Q: The target is the DUF86 domain-containing protein from Sphingomonas oligophenolica.

Target sequence: MSSRRVADRLTDVIDNIDAIARYIGTSTFEDYAADRLRKDATERCLERIIEAVVKIGNEQMSVVDPAFPVERARGLGNMLRHAYEEIDEGLIYNVVVDELPRLRAACAAALAS

Starting antibody Fv, heavy chain (HC) and light chain (LC), each numbered sequentially: VH: EVQLVESGGGLVQPGKSLKLSCEASGFYFKYADMHWVRQAPGRGLESVAYINSDGSDIKYADAVKGRFTVSRDNAKNLLFLQMNILKSEDTAMYYCARGTSELAYWGQGTMVTVSS VL: DIQMTQSPSSLPASLGDRVTINCQASQDIYHHVNWYQQKPGKAPKLLIYYTAALQDGVPSRFSGSGSGRDSSFTISSLESEDIGSYYCQQSKTRPGTFGPGTKLEIK

The predicted pose of the binder on its target:
């Protein structure tokens, strides 16, 4: 069973993934790229997701999902915090599509155990 | 709409080479991890190769190591599979697929037949 | 490579049946198992990922479970459109490896 603090962090991850899903809805990448409000909201939620994962830490994240790339997530978080003018909306959109659903499933499974 | 279109299949003699292509559209190809998966006629699915978004991480199935090379051209949205020293057991439908782990997007495949 | 086995290899079933397909890995894969459906002449279609998560657009009669080395896939009430072949895949390591498949047929 996860500790209460880890469980709170996992819940934060799920909540922010679900918020991103609502913000993007059925929009295409082109629709996403053209909508500054949607991009800003998505990036903010992604930053919160990454911060939660980093605070859970490598040891506990390997229990949650042994294959999760914590160091790639840390690098993305650093870009979001410190290099926001260089944020590539294509990278963000692909992370949302290709990685967040599996991360959500991993967090949900960890909370259920 | 995500689309993956394979090409370059055909009939080839054992010991020869063939290069497959997969053209991607409807997503940012340069940020996506890509796979080649094959299926011999009447048989199951077999992973062939994996390449991450920038080409820095490449993995092969044991059966093709040393003979096949996966590569990508992110400027042209193309994934490639160079197949050398082809054997009859390489006869299969070759699919290109997108995903970091689970493969949610697939092409329709290109058929490779290795026969004398 | 992690080897995957799958049982049964062929599964005759009647409409409305509860159908279960089992998959076993040669080592612990935790929850890193995905399930695919393939209809004749078509590319595979992802149904289940990370053991139990439904891919968007997949009906709720499909489900998955398991952990460690053992996973299972269930159709709660078989429909005629569910005929085809089913594959498990481990995705703990790369390249992911597939099970040999199960051919689901109406008897």
């Amino acid at each position: 069973m996860s500790s209460r603090r880890v469980a709170d962090r996992l819940t934060d991850v799920i909540d922010n993934i679900d918020a991103i899903a609502r913000y993007i809805g059925t929009s295409t990448f082109e629709d996403y790229a053209a909508d500054r409000l949607r991009k800003d909201a998505t990036e903010r939620c992604l930053e919160r997701i990454i911060e939660a994962v980093v605070k859970i830490g490598n040891e506990q994240m390997s229990v949650v999902d042994p294959a999760f790339p914590v160091e790639r997530a840390r690098g993305l978080g650093n870009m979001l915090r410190h290099a926001y003018e260089e944020i590539d909306e294509g990278l963000i959109y692909n992370v949302v599509v290709d990685e967040l659903p599996r991360l959500r499933a991993a967090c949900a499974a960890a909370l259920a155990s | 709409e995500v689309q993956l279109v394979e090409s370059g299949g055909g009939l080839v003699q054992p010991g020869k080479s063939l290069k497959l292509s997969c053209e991607a559209s409807g997503f940012y190809f340069k940020y996506a991890d890509m796979h080649w998966v094959r299926q011999a006629p009447g048989r199951g699915l077999e992973s062939v190769a994996y390449i991450n978004s920038d080409g820095s991480d490449i993995k092969y199935a044991d059966a093709v190591k040393g003979r096949f090379t996966v590569s990508r051209d992110n400027a042209k949205n193309l994934l490639f599979l160079q197949m050398n020293i082809l054997k009859s057991e390489d006869t299969a439908m070759y699919y290109c697929a997108r995903g970091t782990s689970e493969l949610a997007y697939w092409g329709q495949g290109t058929m490779v037949t290795v026969s004398s | 490579d992690i080897q995957m086995t799958q049982s049964p290899s062929s599964l005759p079933a009647s409409l409305g049946d509860r159908v279960t397909i089992n998959c076993q890995a040669s080592q612990d894969i935790y929850h890193h198992v995905n399930w695919y459906q393939q209809k004749p002449g078509k590319a595979p279609k992802l149904l289940i990922y990370y053991t139990a998560a439904l891919q968007d657009g997949v009906p709720s009669r499909f489900s998955g479970s398991g952990s460690g080395r053992d996973s299972s896939f269930t159709i709660s009430s078989l429909e005629s459109e569910d005929i085809g072949s089913y594959y498990c895949q481990q995705s703990k390591t790369r390249p992911g490896t597939f099970g040999p498949g199960t051919k689901l047929e109406i008897k």

A: Every structure and outcome here is a computed prediction, and none has been checked by experiment.

Q: Say whether LC His32 to Tyr, in CDR-L1, raises binding.

A: It is predicted to, and this variant becomes the running best. Tyrosine keeps histidine's hydrogen bond to the target's Asp65, adds one to the backbone of nearby Ala67 and rests against that residue. Its longer reach may suit this target loop. Meanwhile, the target's Arg102 loses its salt bridge with HC Glu102 and its packing with HC Ser101 and LC Tyr49.

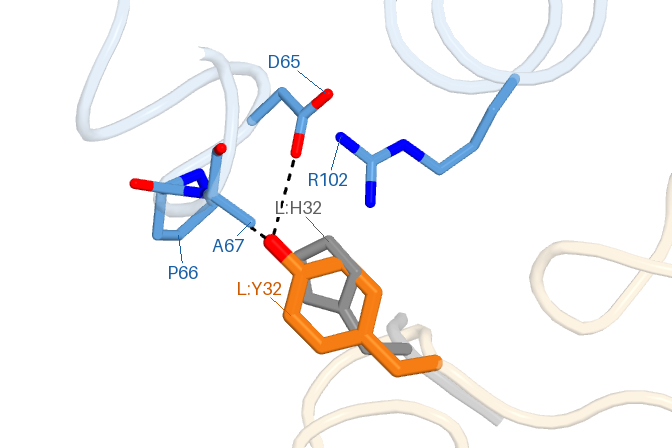
LC His32 to Tyr, with the old side chain gray, the new one orange and target Asp65, Pro66, Ala67 and Arg102 blue. Only one of the repeated predictions is pictured each time, with dashes for its possible hydrogen bonds; only those that persist from model to model count as bonds in the text.

Q: Would HC Ser101 to Arg, in CDR-H3, strengthen how the binder grips the target?

A: Yes, the predicted grip strengthens, and the edit is carried forward. Serine only grazes the target's Arg102, whereas arginine lies against it, and the salt bridge from HC Glu102 returns. Two positive charges now sit close together, but the added packing and the neighbouring glutamate plausibly compensate.

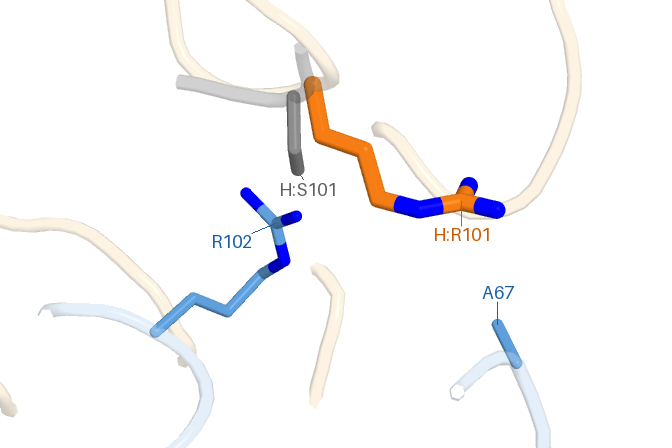
HC Ser101 to Arg, with target Ala67 and Arg102.

Q: Does LC Thr93 to Asp, in CDR-L3, strengthen binding to the target?

A: No, predicted binding stays about the same, so threonine stays. Neither residue makes lasting contact with the target, which probably leaves the new charge with nothing to act on.

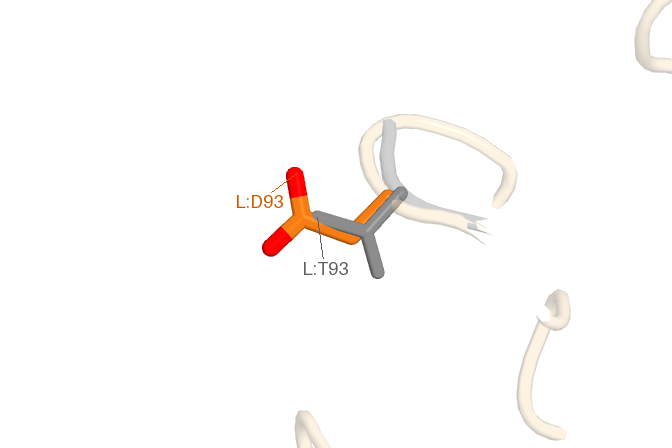
LC Thr93 to Asp, with no target residue near enough to draw.

Q: Does the HC Tyr31 to His variant, in CDR-H1, retain less affinity than the running best?

A: No, it is expected to retain about the same, and tyrosine stays. Both rings hydrogen-bond to the target's Asp88 and pack against Asp88, Gly90, Leu91 and Asn94, where a loop meets a helix. Histidine loses a backbone hydrogen bond with Asn94 but gains a bond to the Leu91 backbone, so it seems to do much the same job.

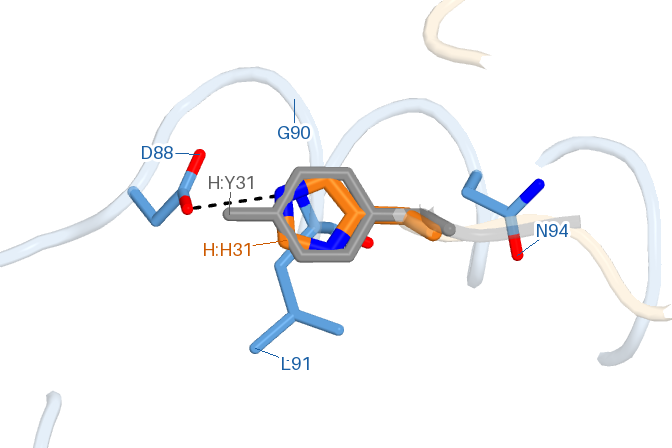
HC Tyr31 to His, with target Asp88, Gly90, Leu91 and Asn94.

Q: Say whether HC Tyr31 to Val raises binding.

A: It doesn't; it lowers predicted binding sharply and is dropped. Valine touches only the target's Leu91 and Asn94, giving up Asp88, Gly90 and the hydrogen bonds. HC Tyr28 picks up Asp88 but leaves the target's Phe29. A short, nonpolar side chain that branches near the backbone may fit this site poorly.

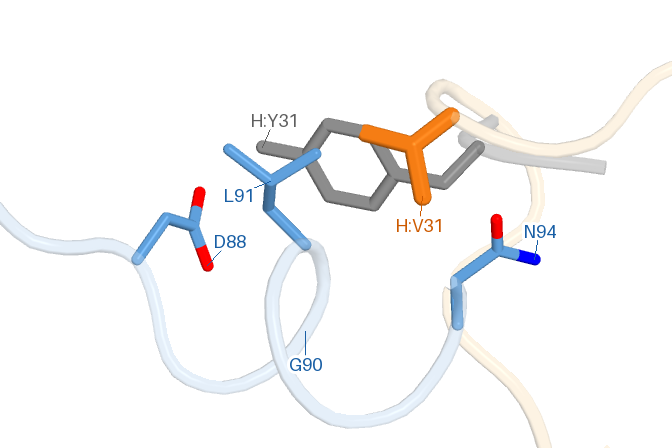
HC Tyr31 to Val, with target Asp88, Gly90, Leu91 and Asn94.

Q: Would HC Tyr28 to Pro, also in CDR-H1, tighten the grip?

A: Yes, the modelled grip tightens, and proline joins the running best. It keeps tyrosine's packing against the target's Phe29, Gly90 and Tyr93 and loses Glu89. The contacts alone don't explain the gain. Proline restricts the backbone, so it may steady the loop while still offering a nonpolar face.

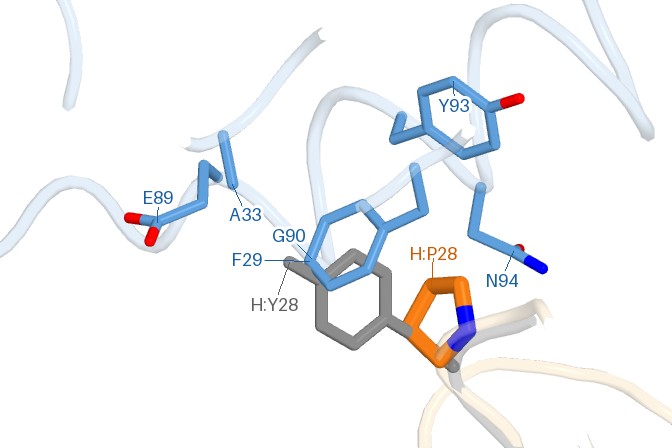
HC Tyr28 to Pro, with target Phe29, Glu89, Gly90 and Tyr93.

Q: Does HC Tyr31 to Asp strengthen binding?

A: No, computed binding is about level, so tyrosine remains. Aspartate gives up the hydrogen bond and packing with the target's Asp88 and puts a like charge beside it. Yet it still sits against Gly90, Leu91 and Asn94, bonds to the Leu91 backbone and uses its own backbone to bond with Asn94. LC Tyr32 also gains contact with the target's Pro66. Neither a ring nor the Asp88 bond appears essential.

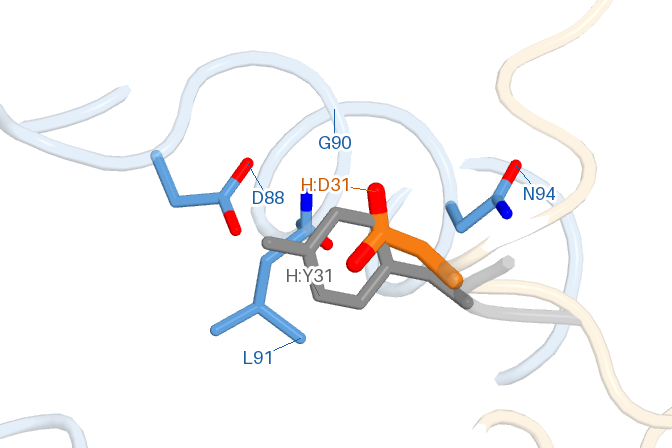
HC Tyr31 to Asp, with target Asp88, Gly90, Leu91 and Asn94.

Q: Does the HC Gly99 to Arg variant, in CDR-H3, retain less affinity than the running best?

A: Yes, it is predicted to retain far less, and it is set aside. Glycine just brushes the target's Asp98. Arginine might seem a natural partner for that acid, but the complex cannot be placed reliably, so no new contacts can be described. The loop may lack room for a side chain here, or need glycine's flexibility.

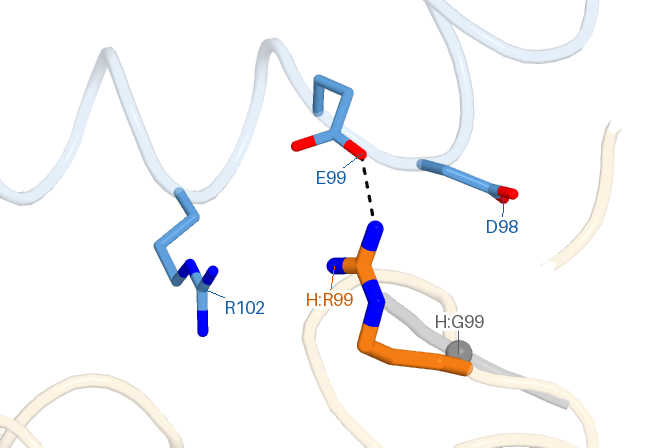
HC Gly99 to Arg, with target Asp98, Glu99 and Arg102.

Q: Say whether HC Glu102 to Tyr, in CDR-H3, raises binding.

A: It doesn't; predicted binding falls, and glutamate is kept. Glutamate packs against the target's Arg102 and forms a salt bridge with it, while tyrosine only skims Val97, Asp98, Pro101 and Arg102. HC Thr100 gains a hydrogen bond to the target's Asp98 backbone, and LC Tyr32 touches the target's Pro66, but these apparently cannot replace the charge pair.

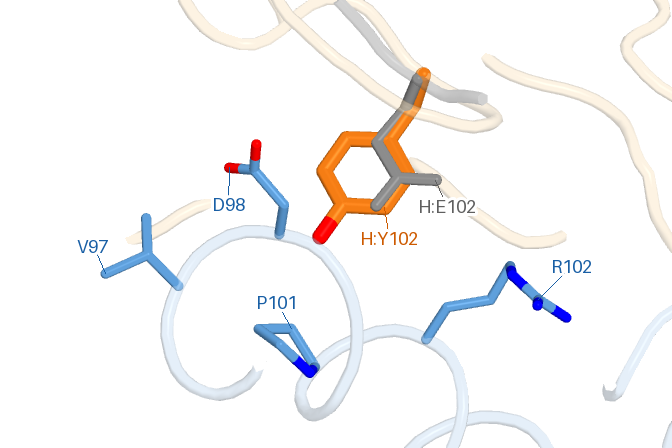
HC Glu102 to Tyr, with target Val97, Asp98, Pro101 and Arg102.

Q: Would LC Tyr30 to Asn, in CDR-L1, strengthen the grip?

A: No, modelled binding stays roughly where it was, and the edit is not adopted. Asparagine loses tyrosine's hydrogen bonds to the backbone of the target's Val63 and Val64 but still rests on Pro66, which LC Tyr32 now touches too. Those bonds may add little, or the extra packing may offset them.

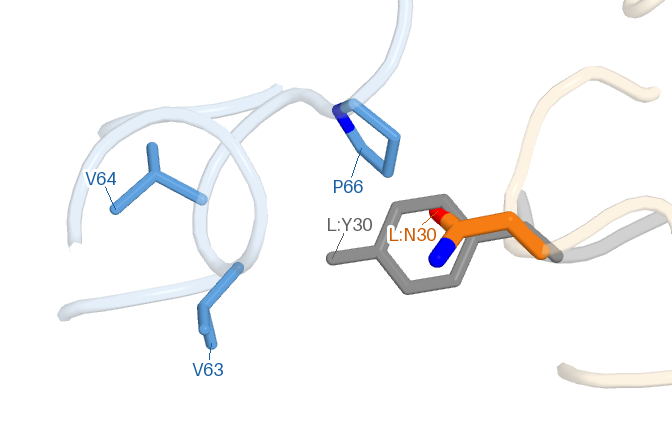
LC Tyr30 to Asn, with target Val63, Val64 and Pro66.

Q: Does HC Gly99 to Met strengthen binding?

A: No, predicted binding gets much weaker, so glycine stays. Methionine, like glycine, hardly reaches the target's Asp98. HC Arg98 gains a hydrogen bond to the target's Asn94, while HC Tyr105 loses its packing on the target's Val97. Since a neutral side chain fares badly too, bulk or loop shape is a likelier cause than charge.

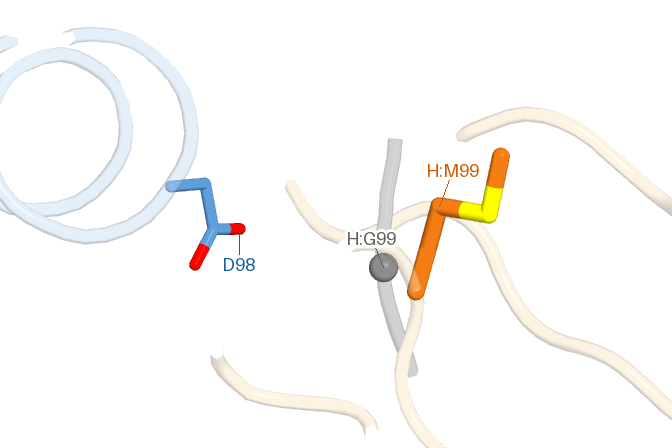
HC Gly99 to Met, with target Asp98.

Q: Does the HC Tyr31 to Ile variant retain less affinity than the running best?

A: Yes, far less by prediction, and it is dropped. Isoleucine loses the target's Asp88, keeps Gly90, Leu91 and Asn94, and forms a backbone hydrogen bond with Asn94. Aspartate is tolerated with similar contacts, so losing Asp88 cannot be the whole explanation. Isoleucine and valine both branch at the beta carbon and cannot hydrogen-bond through their side chains, and either trait could be responsible.

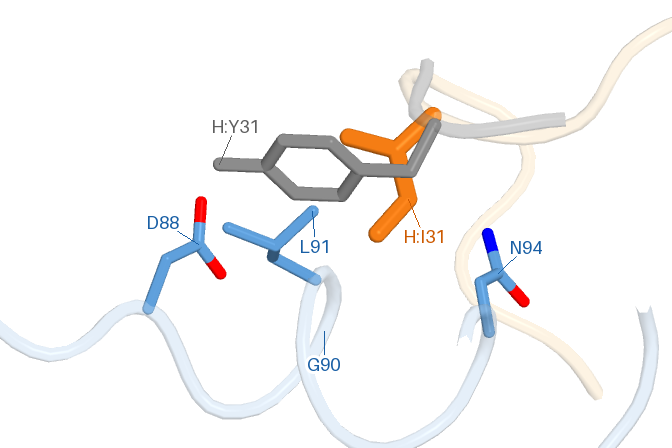
HC Tyr31 to Ile, with target Asp88, Gly90, Leu91 and Asn94.

Q: Say whether LC Tyr32 to His, which restores the starting residue, raises binding.

A: It doesn't; predicted binding is flat, and tyrosine stays. Histidine keeps the hydrogen bond to the target's Asp65 and the packing on Ala67, losing the bond to the Ala67 backbone. LC Tyr30 and LC Tyr50 gain contact with the target's Val64 and Asp65 respectively, which may compensate. Tyrosine's earlier advantage therefore seems to depend on the surrounding design.

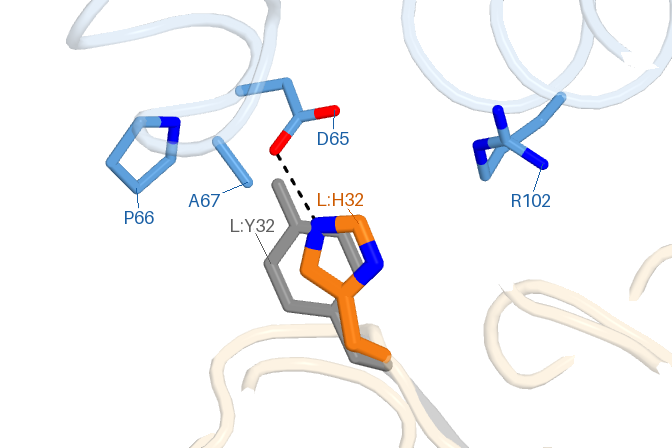
LC Tyr32 to His, with target Asp65, Pro66, Ala67 and Arg102.

Q: Would HC Tyr31 to Trp strengthen the grip?

A: No, the expected grip is about unchanged, and tyrosine is retained. Tryptophan reproduces the hydrogen bond to the target's Asp88 and the packing against Asp88, Gly90, Leu91 and Asn94. The larger ring seems to fit without finding anything new.

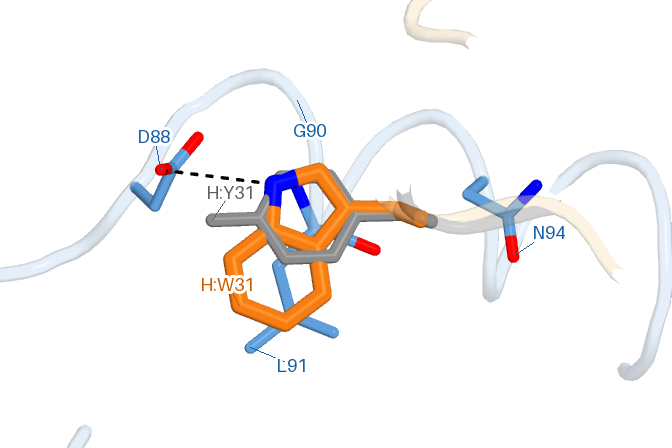
HC Tyr31 to Trp, with target Asp88, Gly90, Leu91 and Asn94.

Q: Does HC Ala32 to Glu, in CDR-H1, strengthen binding?

A: No, predicted binding gets far weaker, and alanine stays. Alanine lightly touches the target's Asn94 and Asp98. With glutamate, no dependable arrangement of the complex emerges, so the cause is uncertain. Crowding and repulsion from Asp98 are both plausible.

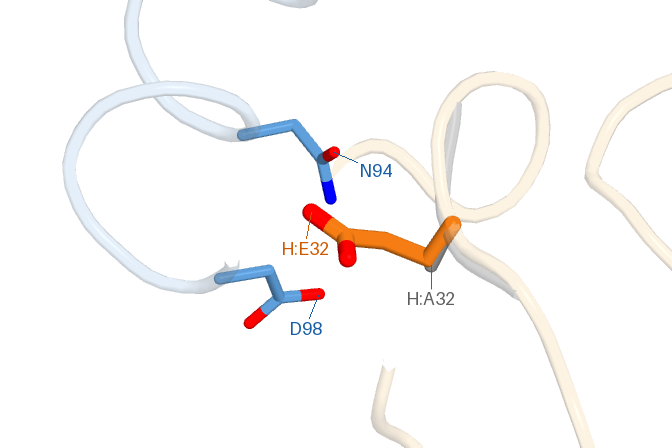
HC Ala32 to Glu, laid onto the earlier design's pose, with target Asn94 and Asp98.

Q: Which design is best overall?

A: The one carrying LC His32 to Tyr, HC Ser101 to Arg and HC Tyr28 to Pro. It is predicted to bind far better than the start, and its interface is modelled with confidence.

Final sequence: VH: EVQLVESGGGLVQPGKSLKLSCEASGFPFKYADMHWVRQAPGRGLESVAYINSDGSDIKYADAVKGRFTVSRDNAKNLLFLQMNILKSEDTAMYYCARGTRELAYWGQGTMVTVSS VL: DIQMTQSPSSLPASLGDRVTINCQASQDIYHYVNWYQQKPGKAPKLLIYYTAALQDGVPSRFSGSGSGRDSSFTISSLESEDIGSYYCQQSKTRPGTFGPGTKLEIK

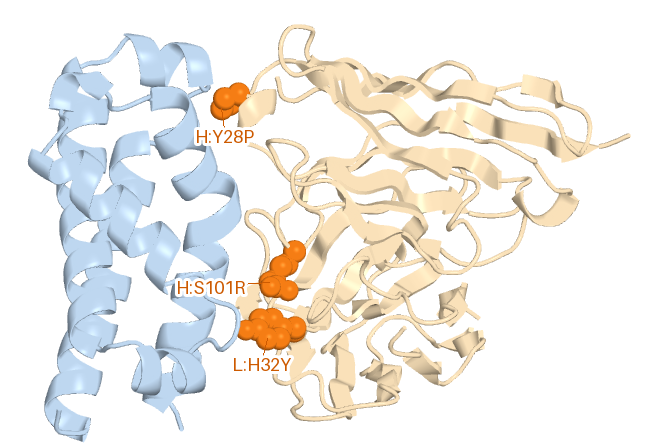
The whole final complex, with the target pale blue, the binder pale orange and the side chains that differ from the start as orange spheres.

Q: What does this target want from a binder?

A: The predictions favor an acid at HC 102 pairing with the target's Arg102, with HC Arg101 packed alongside. They favor proline at HC 28 against the target's Phe29, Gly90 and Tyr93. HC 31, facing the target's Asp88 to Asn94, accepts tyrosine, histidine, tryptophan or aspartate, all able to hydrogen-bond and none beta-branched. LC 32 suits tyrosine or histidine bonding to the target's Asp65, while LC 30 and LC 93 tolerate the edits tried.

Other modelled contacts go untested by edits. HC Arg98 pairs with the target's Asp98, HC Tyr105 covers its Val97, and LC Tyr49 and LC Tyr50 lie along its helix from Pro101 to Ala106.

The predictions disfavor valine or isoleucine at HC 31, trading HC Glu102 for tyrosine, and long side chains in place of HC Gly99 or HC Ala32. Those two residues scarcely touch the target, yet appear to need to stay small.